# Designing an antibody against a *Paenibacillus* kinase

The target is a serine/threonine protein kinase from an unclassified *Paenibacillus*; the sequence shown may be one domain of it.

Target sequence: MSYVKYGIRPEFVERVKLKLKNPAVKDRIKLLVNGITKYDLADRAKVKKLVRNGASILQEKLTDTQEEQLVQFVLSLKIDPNNTFHLIKLWGMFR

Starting antibody, heavy and light variable domains: VH: QVQLQESGPGLVAPSQSLSITCTVSGFSLEDYVINWVRQPPGKGLEWLGMILFLDILRYNSALKSRLSISKDNSKSQVFLKMNSLHTDDTARYYCARLSIRGMDYWGQGTTVTVSS VL: DIVLTQSPASLSASVGETVTITCRASGNVYRNLAWYQQKQGKSPQLLVYYADNLLDGVPSRFSGSGSGTQYSLKINSLQPDDFGSYYCQHHGYIVTFGGGTKLEIK

A model of the two together, with the target as the first chain:
């Protein structure tokens, strides 16, 4: 699991997955990520804002270290949200 | 074994709505993207839309105003609804699973005829 | 939206011949192009993904190639089982199929 090497714990990932089963939480995350481009996901400041806003929606309190780990992980992915295969690959990391 | 099976109404009158159910087995709908594709008699494949992770929806732009895709993970079912039917909507309708390699599993399809 | 133009639309060939089907995209698809085979009365079957990777179980006489806007499917030494229709497909934000190529026995 490539996210583990960034210090992201499997327990955190499983907790997020459970919270995303809640339709209200899912809908807010969908709105948060709507319109995000590959350029946004390469911009550290924009990624940091996404991580903070995502954590707020998920009611996850992040330490400064946890936040930085998530930011570095997202930057490392080089995801193009308009590429469905990138999204399939991303989602497969968290199964 | 991965399986997908479509179930639809067969014959529908123009101006009515079409509803088709895709029932899947051998995999979790939470983990895969499901596509809807149709094929008019003697013609090529036409993509209709897909439901992605987080229930994100994408549709064929020419048909978007008439299409609705949804799913029920607990029933392993994906639903296609199409409004305001024309005779040109007569086709075989497929659901297909999308993996990193492409649409690797397809249902057998269900034929829908739109006629008076 | 990307448009895929397949050629030829139909093709007659004999067993043992080599044929090439082309797919031209209206813009760069970055090798996100797949090929499907559909036999009469059956569902489509994936043959090639990411331009040139054969799905497991697909005979090696099939090969895909291309980049940018131009892609091809080549079938060496045609067998009776190869006759049917072939479709290229692009996965981007949405999905697009080519118009198809019907391969018939001469």
């Amino acid at each position: 699991m490539s996210y583990v090497k960034y210090g992201i714990r499997p327990e955190f990932v499983e907790r997020v997955k459970l919270k995303l089963k809640n339709p209200a939480v899912k809908d807010r995350i969908k709105l948060l990520v709507n319109g995000i481009t590959k350029y946004d996901l390469a911009d550290r400041a924009k990624v940091k804002k996404l991580v903070r806003n995502g954590a707020s929606i998920l009611q996850e309190k992040l330490t400064d270290t946890q936040e930085e780990q998530l930011v570095q992980f997202v930057l490392s992915l080089k995801i193009d949200p308009n590429n469905t295969f990138h999204l399939i690959k991303l989602w497969g990391m968290f199964r | 074994q991965v399986q997908l099976q479509e179930s639809g109404p067969g014959l529908v009158a123009p101006s009515q709505s079409l509803s088709i159910t895709c029932t899947v087995s051998g995999f979790s709908l939470e983990d895969y993207v499901i596509n809807w594709v149709r094929q008019p008699p003697g013609k090529g494949l036409e993509w209709l839309g897909m439901i992605l992770f987080l229930d994100i929806l994408r549709y064929n732009s020419a048909l978007k105003s008439r299409l609705s895709i949804s799913k029920d993970n607990s029933k392993s079912q994906v639903f296609l609804k199409m409004n305001s039917l024309h005779t040109d909507d007569t086709a075989r309708y497929y659901c297909a699973r999308l993996s990193i390699r492409g649409m690797d599993y397809w249902g057998q399809g269900t034929t829908v005829t739109v006629s008076s | 939206d990307i448009v895929l133009t397949q050629s030829p639309a139909s093709l007659s060939a004999s067993v043992g011949e080599t044929v090439t089907i082309t797919c031209r995209a209206s813009g760069n698809v970055y090798r996100n192009l797949a090929w499907y085979q559909q036999k009469q009365g059956k569902s489509p079957q994936l043959l090639v993904y990411y331009a040139d990777n054969l799905l497991d179980g697909v005979p090696s006489r099939f090969s895909g190639s291309g980049s940018g806007t131009q892609y091809s499917l080549k079938i060496n030494s045609l067998q009776p089982d190869d006759f049917g229709s072939y479709y290229c497909q692009h996965h981007g934000y949405i999905v697009t199929f080519g118009g198809g190529t019907k391969l018939e026995i001469k």

Every structure and every verdict on binding here is computed, and none has been measured. H: and L: mark the antibody's heavy and light chains, residues are numbered sequentially along each chain, and residues without a prefix belong to the target.

## H:L54Y / L:H91F

The predicted binding call for H:L54Y/L:H91F against the target is a loss, so the starting design remains the best design so far. H:Leu54, in CDR-H2, packs against Leu20, Lys26, Lys30 and Trp91. Tyrosine keeps all of these except Leu20, and its backbone hydrogen-bonds to Lys30, a bond that H:Asp55 gives up. In CDR-L3, L:His91 packs on Phe85, and phenylalanine adds Thr84. L:Gly92 also gains a backbone-to-backbone hydrogen bond with Thr84. With so much kept or gained, the contacts don't account for the loss.

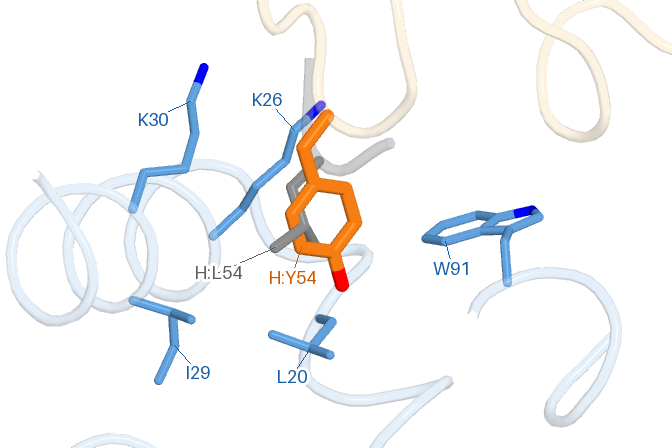
Close-up of H:L54Y, with the old side chain in gray, the new one in orange and target residues Leu20, Lys26, Ile29, Lys30 and Trp91 in blue. Each close-up shows one of several predicted models, with close polar atoms joined by dashes; a bond that most other predictions lack is treated as absent in the text.

## H:L98H / H:S99G

With H:L98H/H:S99G, binding is predicted to weaken, and the starting design stays in place. Both residues sit in CDR-H3. H:Leu98 packs on Ile88, and histidine still does. H:Ser99 only grazes Phe85 and Ile88, and glycine keeps just the light touch on Ile88. H:Glu30 gains a salt bridge with Lys21, which is not enough to rescue the design. Histidine is more polar than leucine, so it is probably a poorer partner for greasy Ile88.

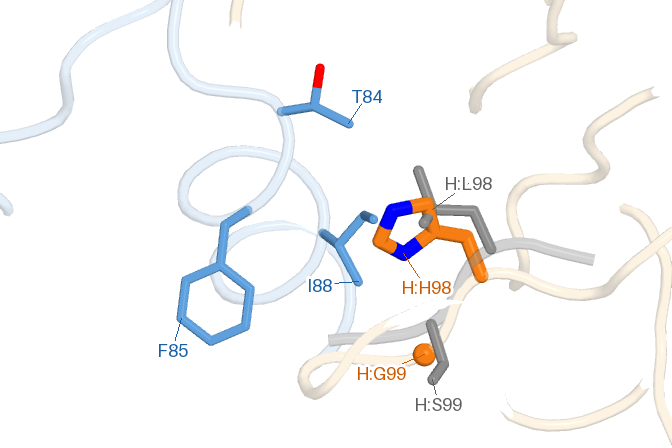
Close-up of H:L98H and H:S99G near target residues Thr84, Phe85 and Ile88.

## H:F53M / L:G92L

Against the target, the H:F53M/L:G92L variant is predicted to perform far worse than the best design so far, still the starting one. H:Phe53, in CDR-H2, packs on Ile88 and Trp91, and methionine touches the same pair. In CDR-L3, the backbone of L:Gly92 hydrogen-bonds to Thr84; leucine's backbone bonds with the backbones of both Asn83 and Thr84. The contact list therefore shows no clear damage. One possibility is that methionine, lacking an aromatic ring, is a weaker match for Trp91.

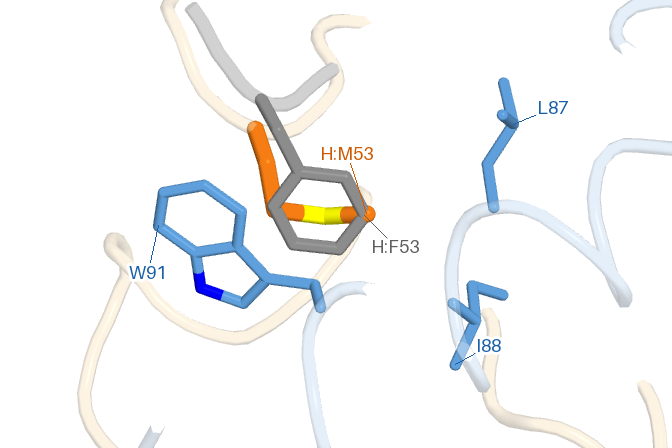
Close-up of H:F53M near target residues Leu87, Ile88 and Trp91.

## H:F53V / H:S99Y

My guess, following the prediction, is that H:F53V/H:S99Y weakens binding by a wide margin, so the starting design is kept. At H:53, valine holds on to Trp91 but loses Ile88. At H:99, tyrosine turns a glancing touch into real packing on Ile88 and adds a hydrogen bond to Arg95. Meanwhile, H:Ile100 stops packing on Phe85. Valine is smaller than phenylalanine, which may be why it covers less of the target, and the new tyrosine contacts don't make up the difference.

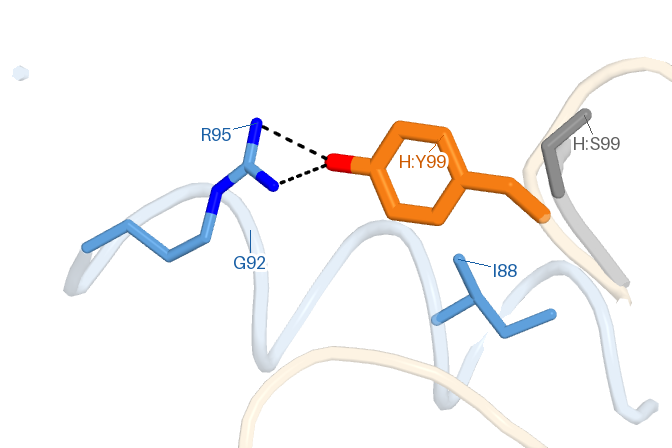
Close-up of H:S99Y near target residues Ile88, Gly92 and Arg95.

## H:F53W / H:R58V

The predicted binding call for H:F53W/H:R58V is a heavy loss, and the starting design is retained. Both positions are in CDR-H2. H:Phe53 packs on Ile88 and Trp91, while the side chain of H:Arg58 hydrogen-bonds to the backbone of Pro81 and to Thr84. The model doesn't place either new residue with confidence, so their contacts can't be read. Valine's side chain cannot form hydrogen bonds, however, so losing arginine's two is a likely part of the cost.

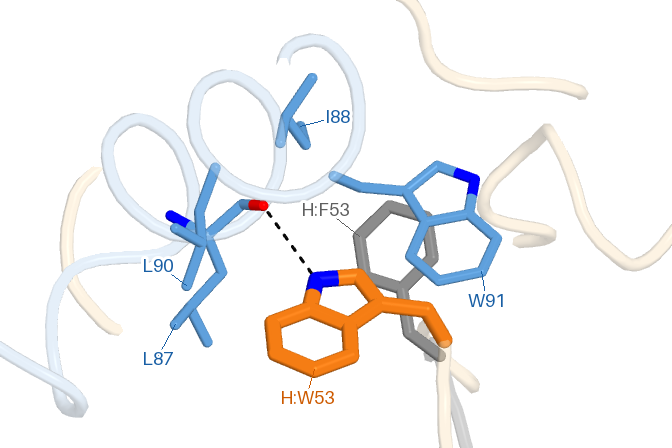
Close-up of H:F53W near target residues Leu87, Ile88, Leu90 and Trp91.

## H:D31L / H:L98F

With H:D31L/H:L98F, predicted binding weakens greatly, leaving the starting design as the reference. H:Asp31, in CDR-H1, packs on Arg95 and hydrogen-bonds to it through its backbone. Leucine keeps the packing but not the bond. At H:98, phenylalanine stays on Ile88 and reaches Thr84. Elsewhere, H:Leu54 and L:Gly92 gain backbone hydrogen bonds to Lys30 and Thr84, while H:Phe53 lets go of Ile88. Leucine also removes a negative charge beside positively charged Arg95, which may contribute to the loss.

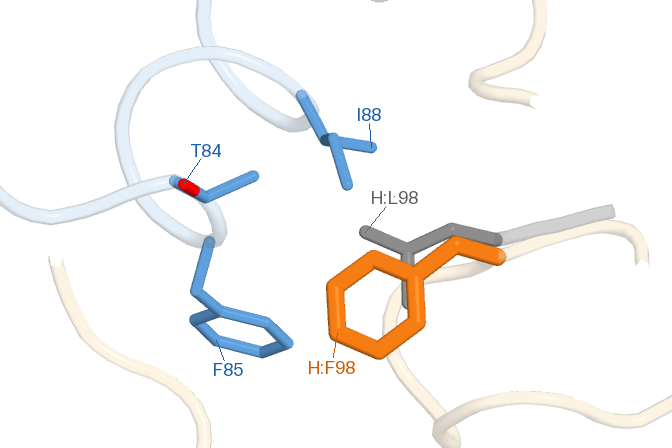
Close-up of H:L98F near target residues Thr84, Phe85 and Ile88.

## H:G102V / L:H91W

Against the target, the H:G102V/L:H91W variant is predicted to perform far worse than the best design so far, which is still the starting one. H:Gly102, in CDR-H3, just brushes Phe85, the residue L:His91 packs on from the light chain. Neither replacement is placed confidently, so there are no new contacts to compare. Both mutations add bulk around Phe85, and my inference is that there is little room for it.

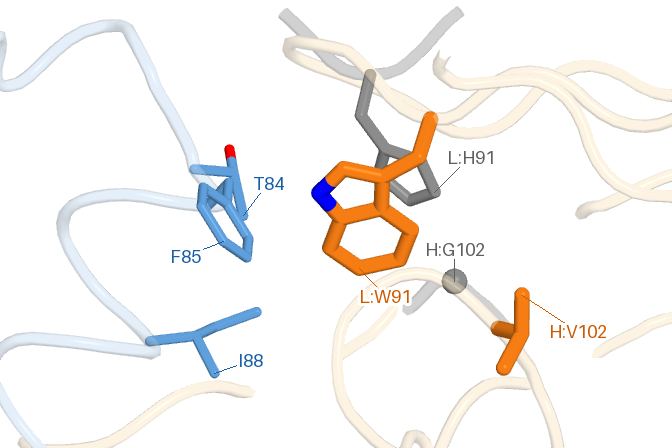
Close-up of L:H91W and H:G102V near target residues Thr84, Phe85 and Ile88.

## H:L52M / H:L98F

My guess, again from the prediction, is that H:L52M/H:L98F weakens binding, and the starting design carries on. H:Leu52, in CDR-H2, lightly touches Thr84 and Leu87, and methionine keeps only the touch on Thr84. H:Phe98 again packs on Thr84 and Ile88, with the same new backbone hydrogen bonds from H:Leu54 to Lys30 and L:Gly92 to Thr84. This time H:Arg58 loses its hydrogen bond to the backbone of Pro81, which may outweigh those gains.

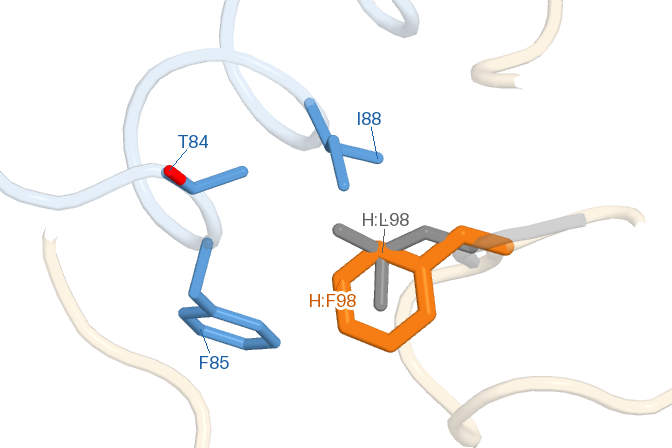
Close-up of H:L98F, here made alongside H:L52M, near target residues Thr84, Phe85 and Ile88.

## H:E30A / H:I100E

The predicted binding call for H:E30A/H:I100E is a loss, so the starting design stands. In CDR-H1, the backbone of H:Glu30 hydrogen-bonds to Trp91; alanine leaves only a faint touch. In CDR-H3, H:Ile100 packs on Phe85, Ile88 and Lys89, and glutamate merely skims all three. A charged side chain is poorly suited to Phe85 and Ile88, which likely explains the lost packing. Nearby Lys89 has the opposite charge, but no salt bridge appears.

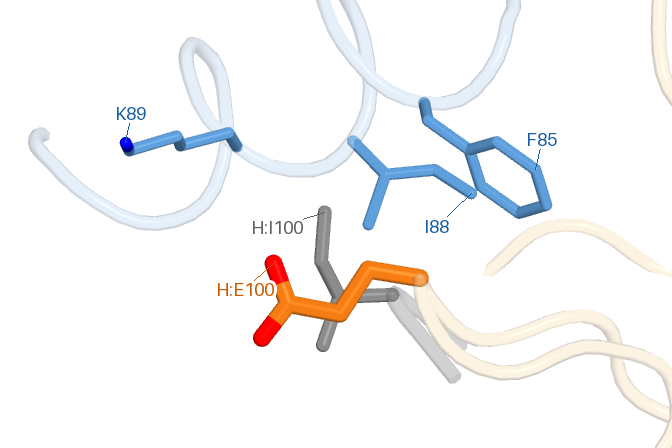
Close-up of H:I100E near target residues Phe85, Ile88 and Lys89.

## H:V33I / H:R58Y

With H:V33I/H:R58Y, binding is predicted to weaken sharply, and the starting design is still the one to beat. H:Val33, in CDR-H1, packs on Ile88, and so does isoleucine. The visible change is at H:58, where tyrosine makes no lasting contact with the target. Arginine's hydrogen bonds to the Pro81 backbone and to Thr84 both disappear, and that is the likeliest reason for the drop.

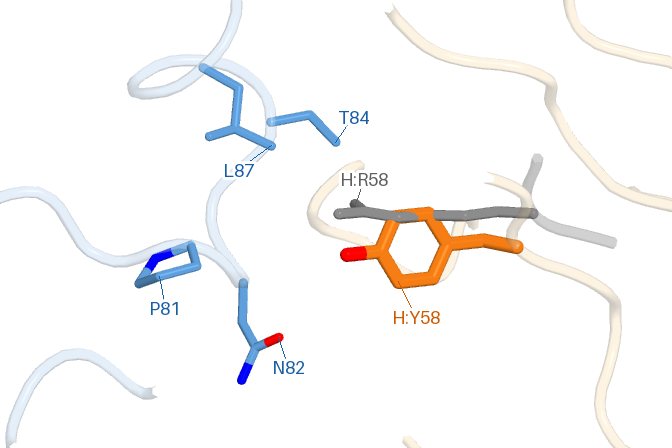
Close-up of H:R58Y near target residues Pro81, Asn82, Thr84 and Leu87.

## H:D31F / H:D55S

Against the target, the H:D31F/H:D55S variant is predicted to perform worse than the best design so far, so the starting design is kept. At H:31, phenylalanine packs on Lys17, Trp91 and Arg95 but loses the backbone hydrogen bond to Arg95. H:Tyr32 joins in on Arg95, and L:His91 gains a hydrogen bond to Thr84. In CDR-H2, H:Asp55 forms a salt bridge with Lys26, while its backbone hydrogen-bonds to Lys30. Serine keeps only the backbone bond. Serine has no charge to offer Lys26, and that may cost more than the extra packing returns.

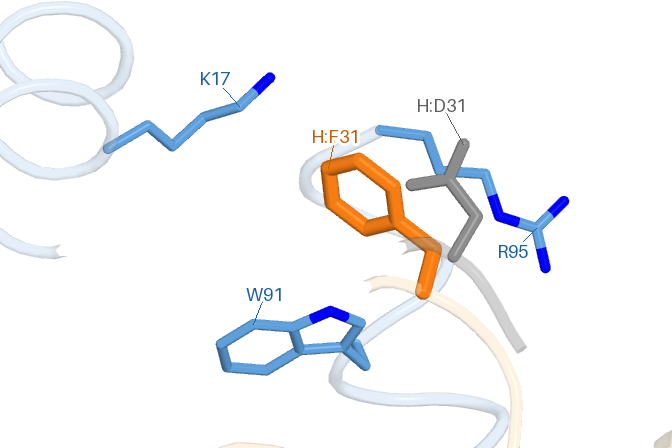
Close-up of H:D31F near target residues Lys17, Trp91 and Arg95.

## H:I56F / L:Y93R

My guess, in line with the prediction, is that H:I56F/L:Y93R strengthens binding, and this variant becomes the best design so far. H:Ile56, in CDR-H2, packs on Lys30; phenylalanine does too, and also reaches the target's Val33. In CDR-L3, L:Tyr93 packs on Asn82 and shares a backbone-to-backbone hydrogen bond with it, and arginine keeps both contacts. Phenylalanine's larger hydrophobic surface may help, but the two mutations were made together, so arginine's share is unknown.

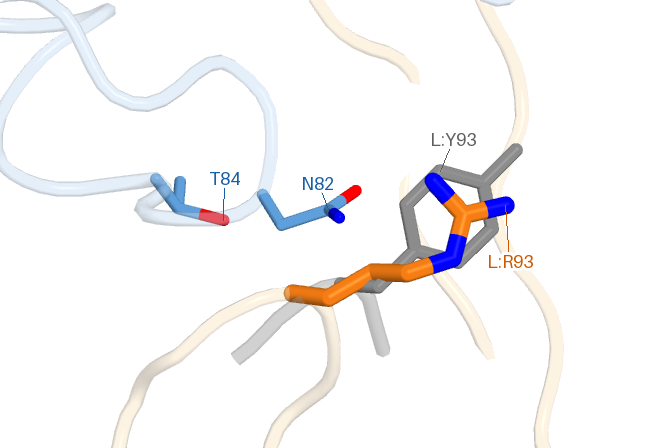
Close-up of L:Y93R near target residues Asn82 and Thr84.

## H:F53P / L:G92I

The predicted binding call for H:F53P/L:G92I is a severe loss, so the design carrying H:I56F/L:Y93R remains the best so far. There, H:Phe53 packs on Leu87, Ile88 and Trp91. Proline retains only Trp91. L:Ile92 still hydrogen-bonds with Thr84 through its backbone, and H:Ile100 no longer packs on Lys89. Proline is smaller and has no aromatic ring, which probably explains the lost coverage at H:53.

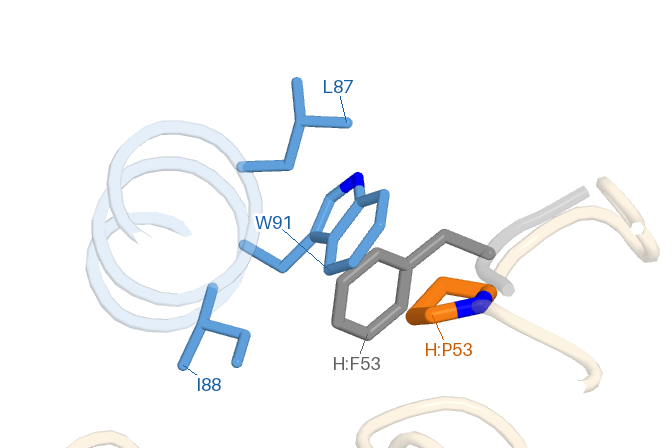
Close-up of H:F53P near target residues Leu87, Ile88 and Trp91.

## H:S28P / L:H91S

With H:S28P/L:H91S, binding is predicted to improve, and the variant takes over as the best design so far. H:Ser28, in CDR-H1, has no steady contact with the target, and neither does proline. L:Ser91 still packs on Phe85 despite being smaller than histidine. Around it, H:Leu98 and L:Asn32 now pack on Phe85 too, and H:Asp31 gains a hydrogen bond to Trp91, while H:Ile100 loses Lys89. Perhaps the smaller serine gives its neighbors room at Phe85, though the pairing leaves H:S28P's role open.

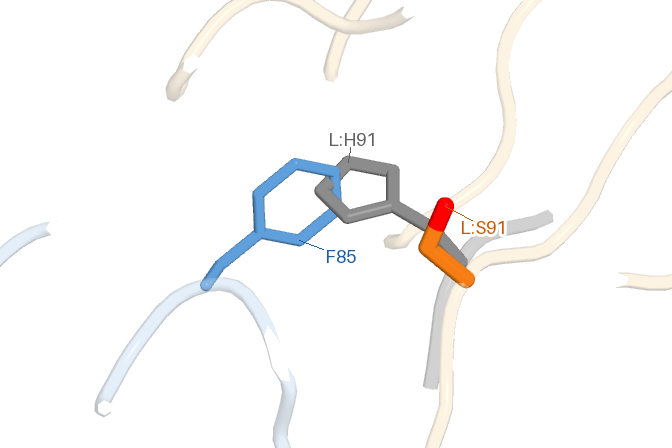
Close-up of L:H91S near target residue Phe85.

## H:L98F / H:G102Y

Against the target, the H:L98F/H:G102Y variant is predicted to perform far worse than the best design so far, which still carries H:S28P/L:H91S. The antibody shifts in its modelled position. H:Phe98 only brushes Ile88, where leucine packs on both Phe85 and Ile88, and H:Tyr102 finds no steady contact. L:Asn32 and L:Ser91 come away from Phe85, and H:Asp31 loses its hydrogen bond to Trp91. Two larger side chains in CDR-H3 may simply be too bulky here.

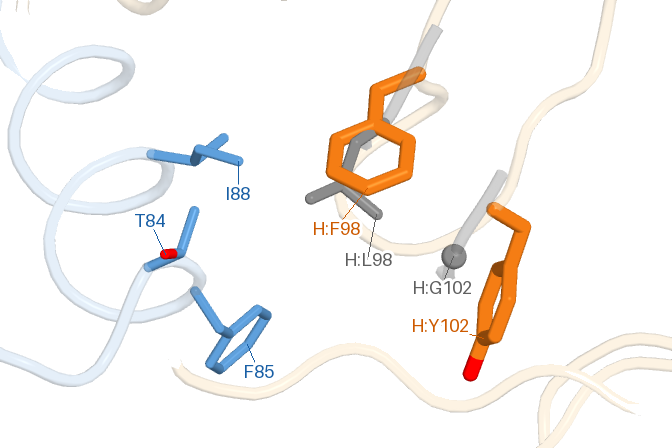
Close-up of H:L98F and H:G102Y near target residues Thr84, Phe85 and Ile88.

## H:D31G / H:V33F

My guess, as the prediction has it, is that H:D31G/H:V33F weakens binding, and the best design so far is unchanged. H:Gly31 forms a backbone hydrogen bond to Arg95 but gives up the bond to Trp91 and the packing on Arg95. H:Phe33 spreads over Thr84, Leu87 and Ile88, where valine packs on Ile88 alone. H:Glu30, H:Tyr32 and H:Leu54 pick up contacts with Trp91, Arg95 and Leu20. In exchange, H:Phe53 and H:Ile100 lose Ile88, and H:Leu98 loses Phe85. The bulkier phenylalanine may be crowding out its neighbors.

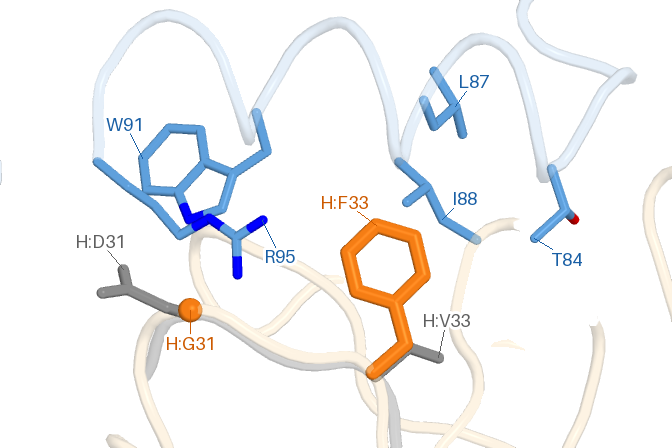
Close-up of H:V33F and H:D31G near target residues Thr84, Leu87, Ile88, Trp91 and Arg95.

## The best design overall

The best design overall carries H:S28P, H:I56F, L:H91S and L:Y93R, and is predicted to bind far better than the starting antibody.

Final antibody, heavy and light variable domains: VH: QVQLQESGPGLVAPSQSLSITCTVSGFPLEDYVINWVRQPPGKGLEWLGMILFLDFLRYNSALKSRLSISKDNSKSQVFLKMNSLHTDDTARYYCARLSIRGMDYWGQGTTVTVSS VL: DIVLTQSPASLSASVGETVTITCRASGNVYRNLAWYQQKQGKSPQLLVYYADNLLDGVPSRFSGSGSGTQYSLKINSLQPDDFGSYYCQHSGRIVTFGGGTKLEIK

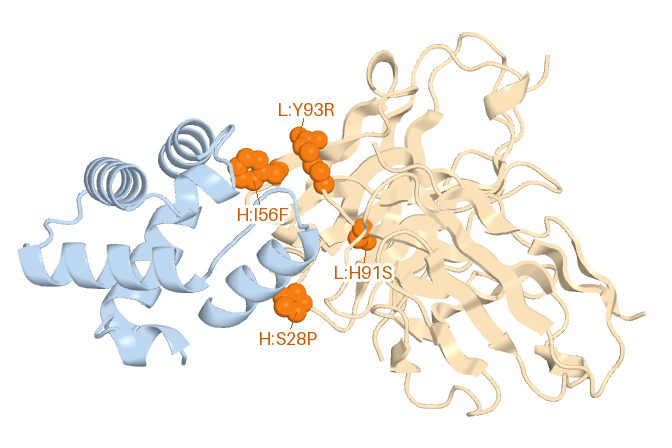
The whole final complex, with the target in pale blue, the antibody in pale orange and the side chains that differ from the start as orange spheres.

## What this target wants from a binder

The predictions favor a hydrophobic center with polar anchors around it. Facing Phe85, Leu87, Ile88 and Trp91, they favor phenylalanine at H:53, leucine at H:98 and isoleucine at H:100. Methionine, valine, tryptophan and proline at H:53 all come with large losses, and both histidine and phenylalanine at H:98 come with losses. Valine at H:33 also looks worth keeping.

Around that center, they favor arginine at H:58, whose side chain can hydrogen-bond near Pro81, and aspartate at H:55, facing Lys26. Aspartate at H:31 suits the area around Trp91 and Arg95. At H:56, phenylalanine over Lys30 and Val33 looks promising, and a small serine at L:91 appears to suit Phe85 better than a large aromatic.

What to avoid is a charge at H:100, bulk at H:102 and the loss of H:Arg58. Glycine at L:92 is the cautious choice, although its replacements were only tried alongside changes at H:53. That caveat applies throughout: every mutation was made as part of a pair, so these preferences are patterns, not isolated effects.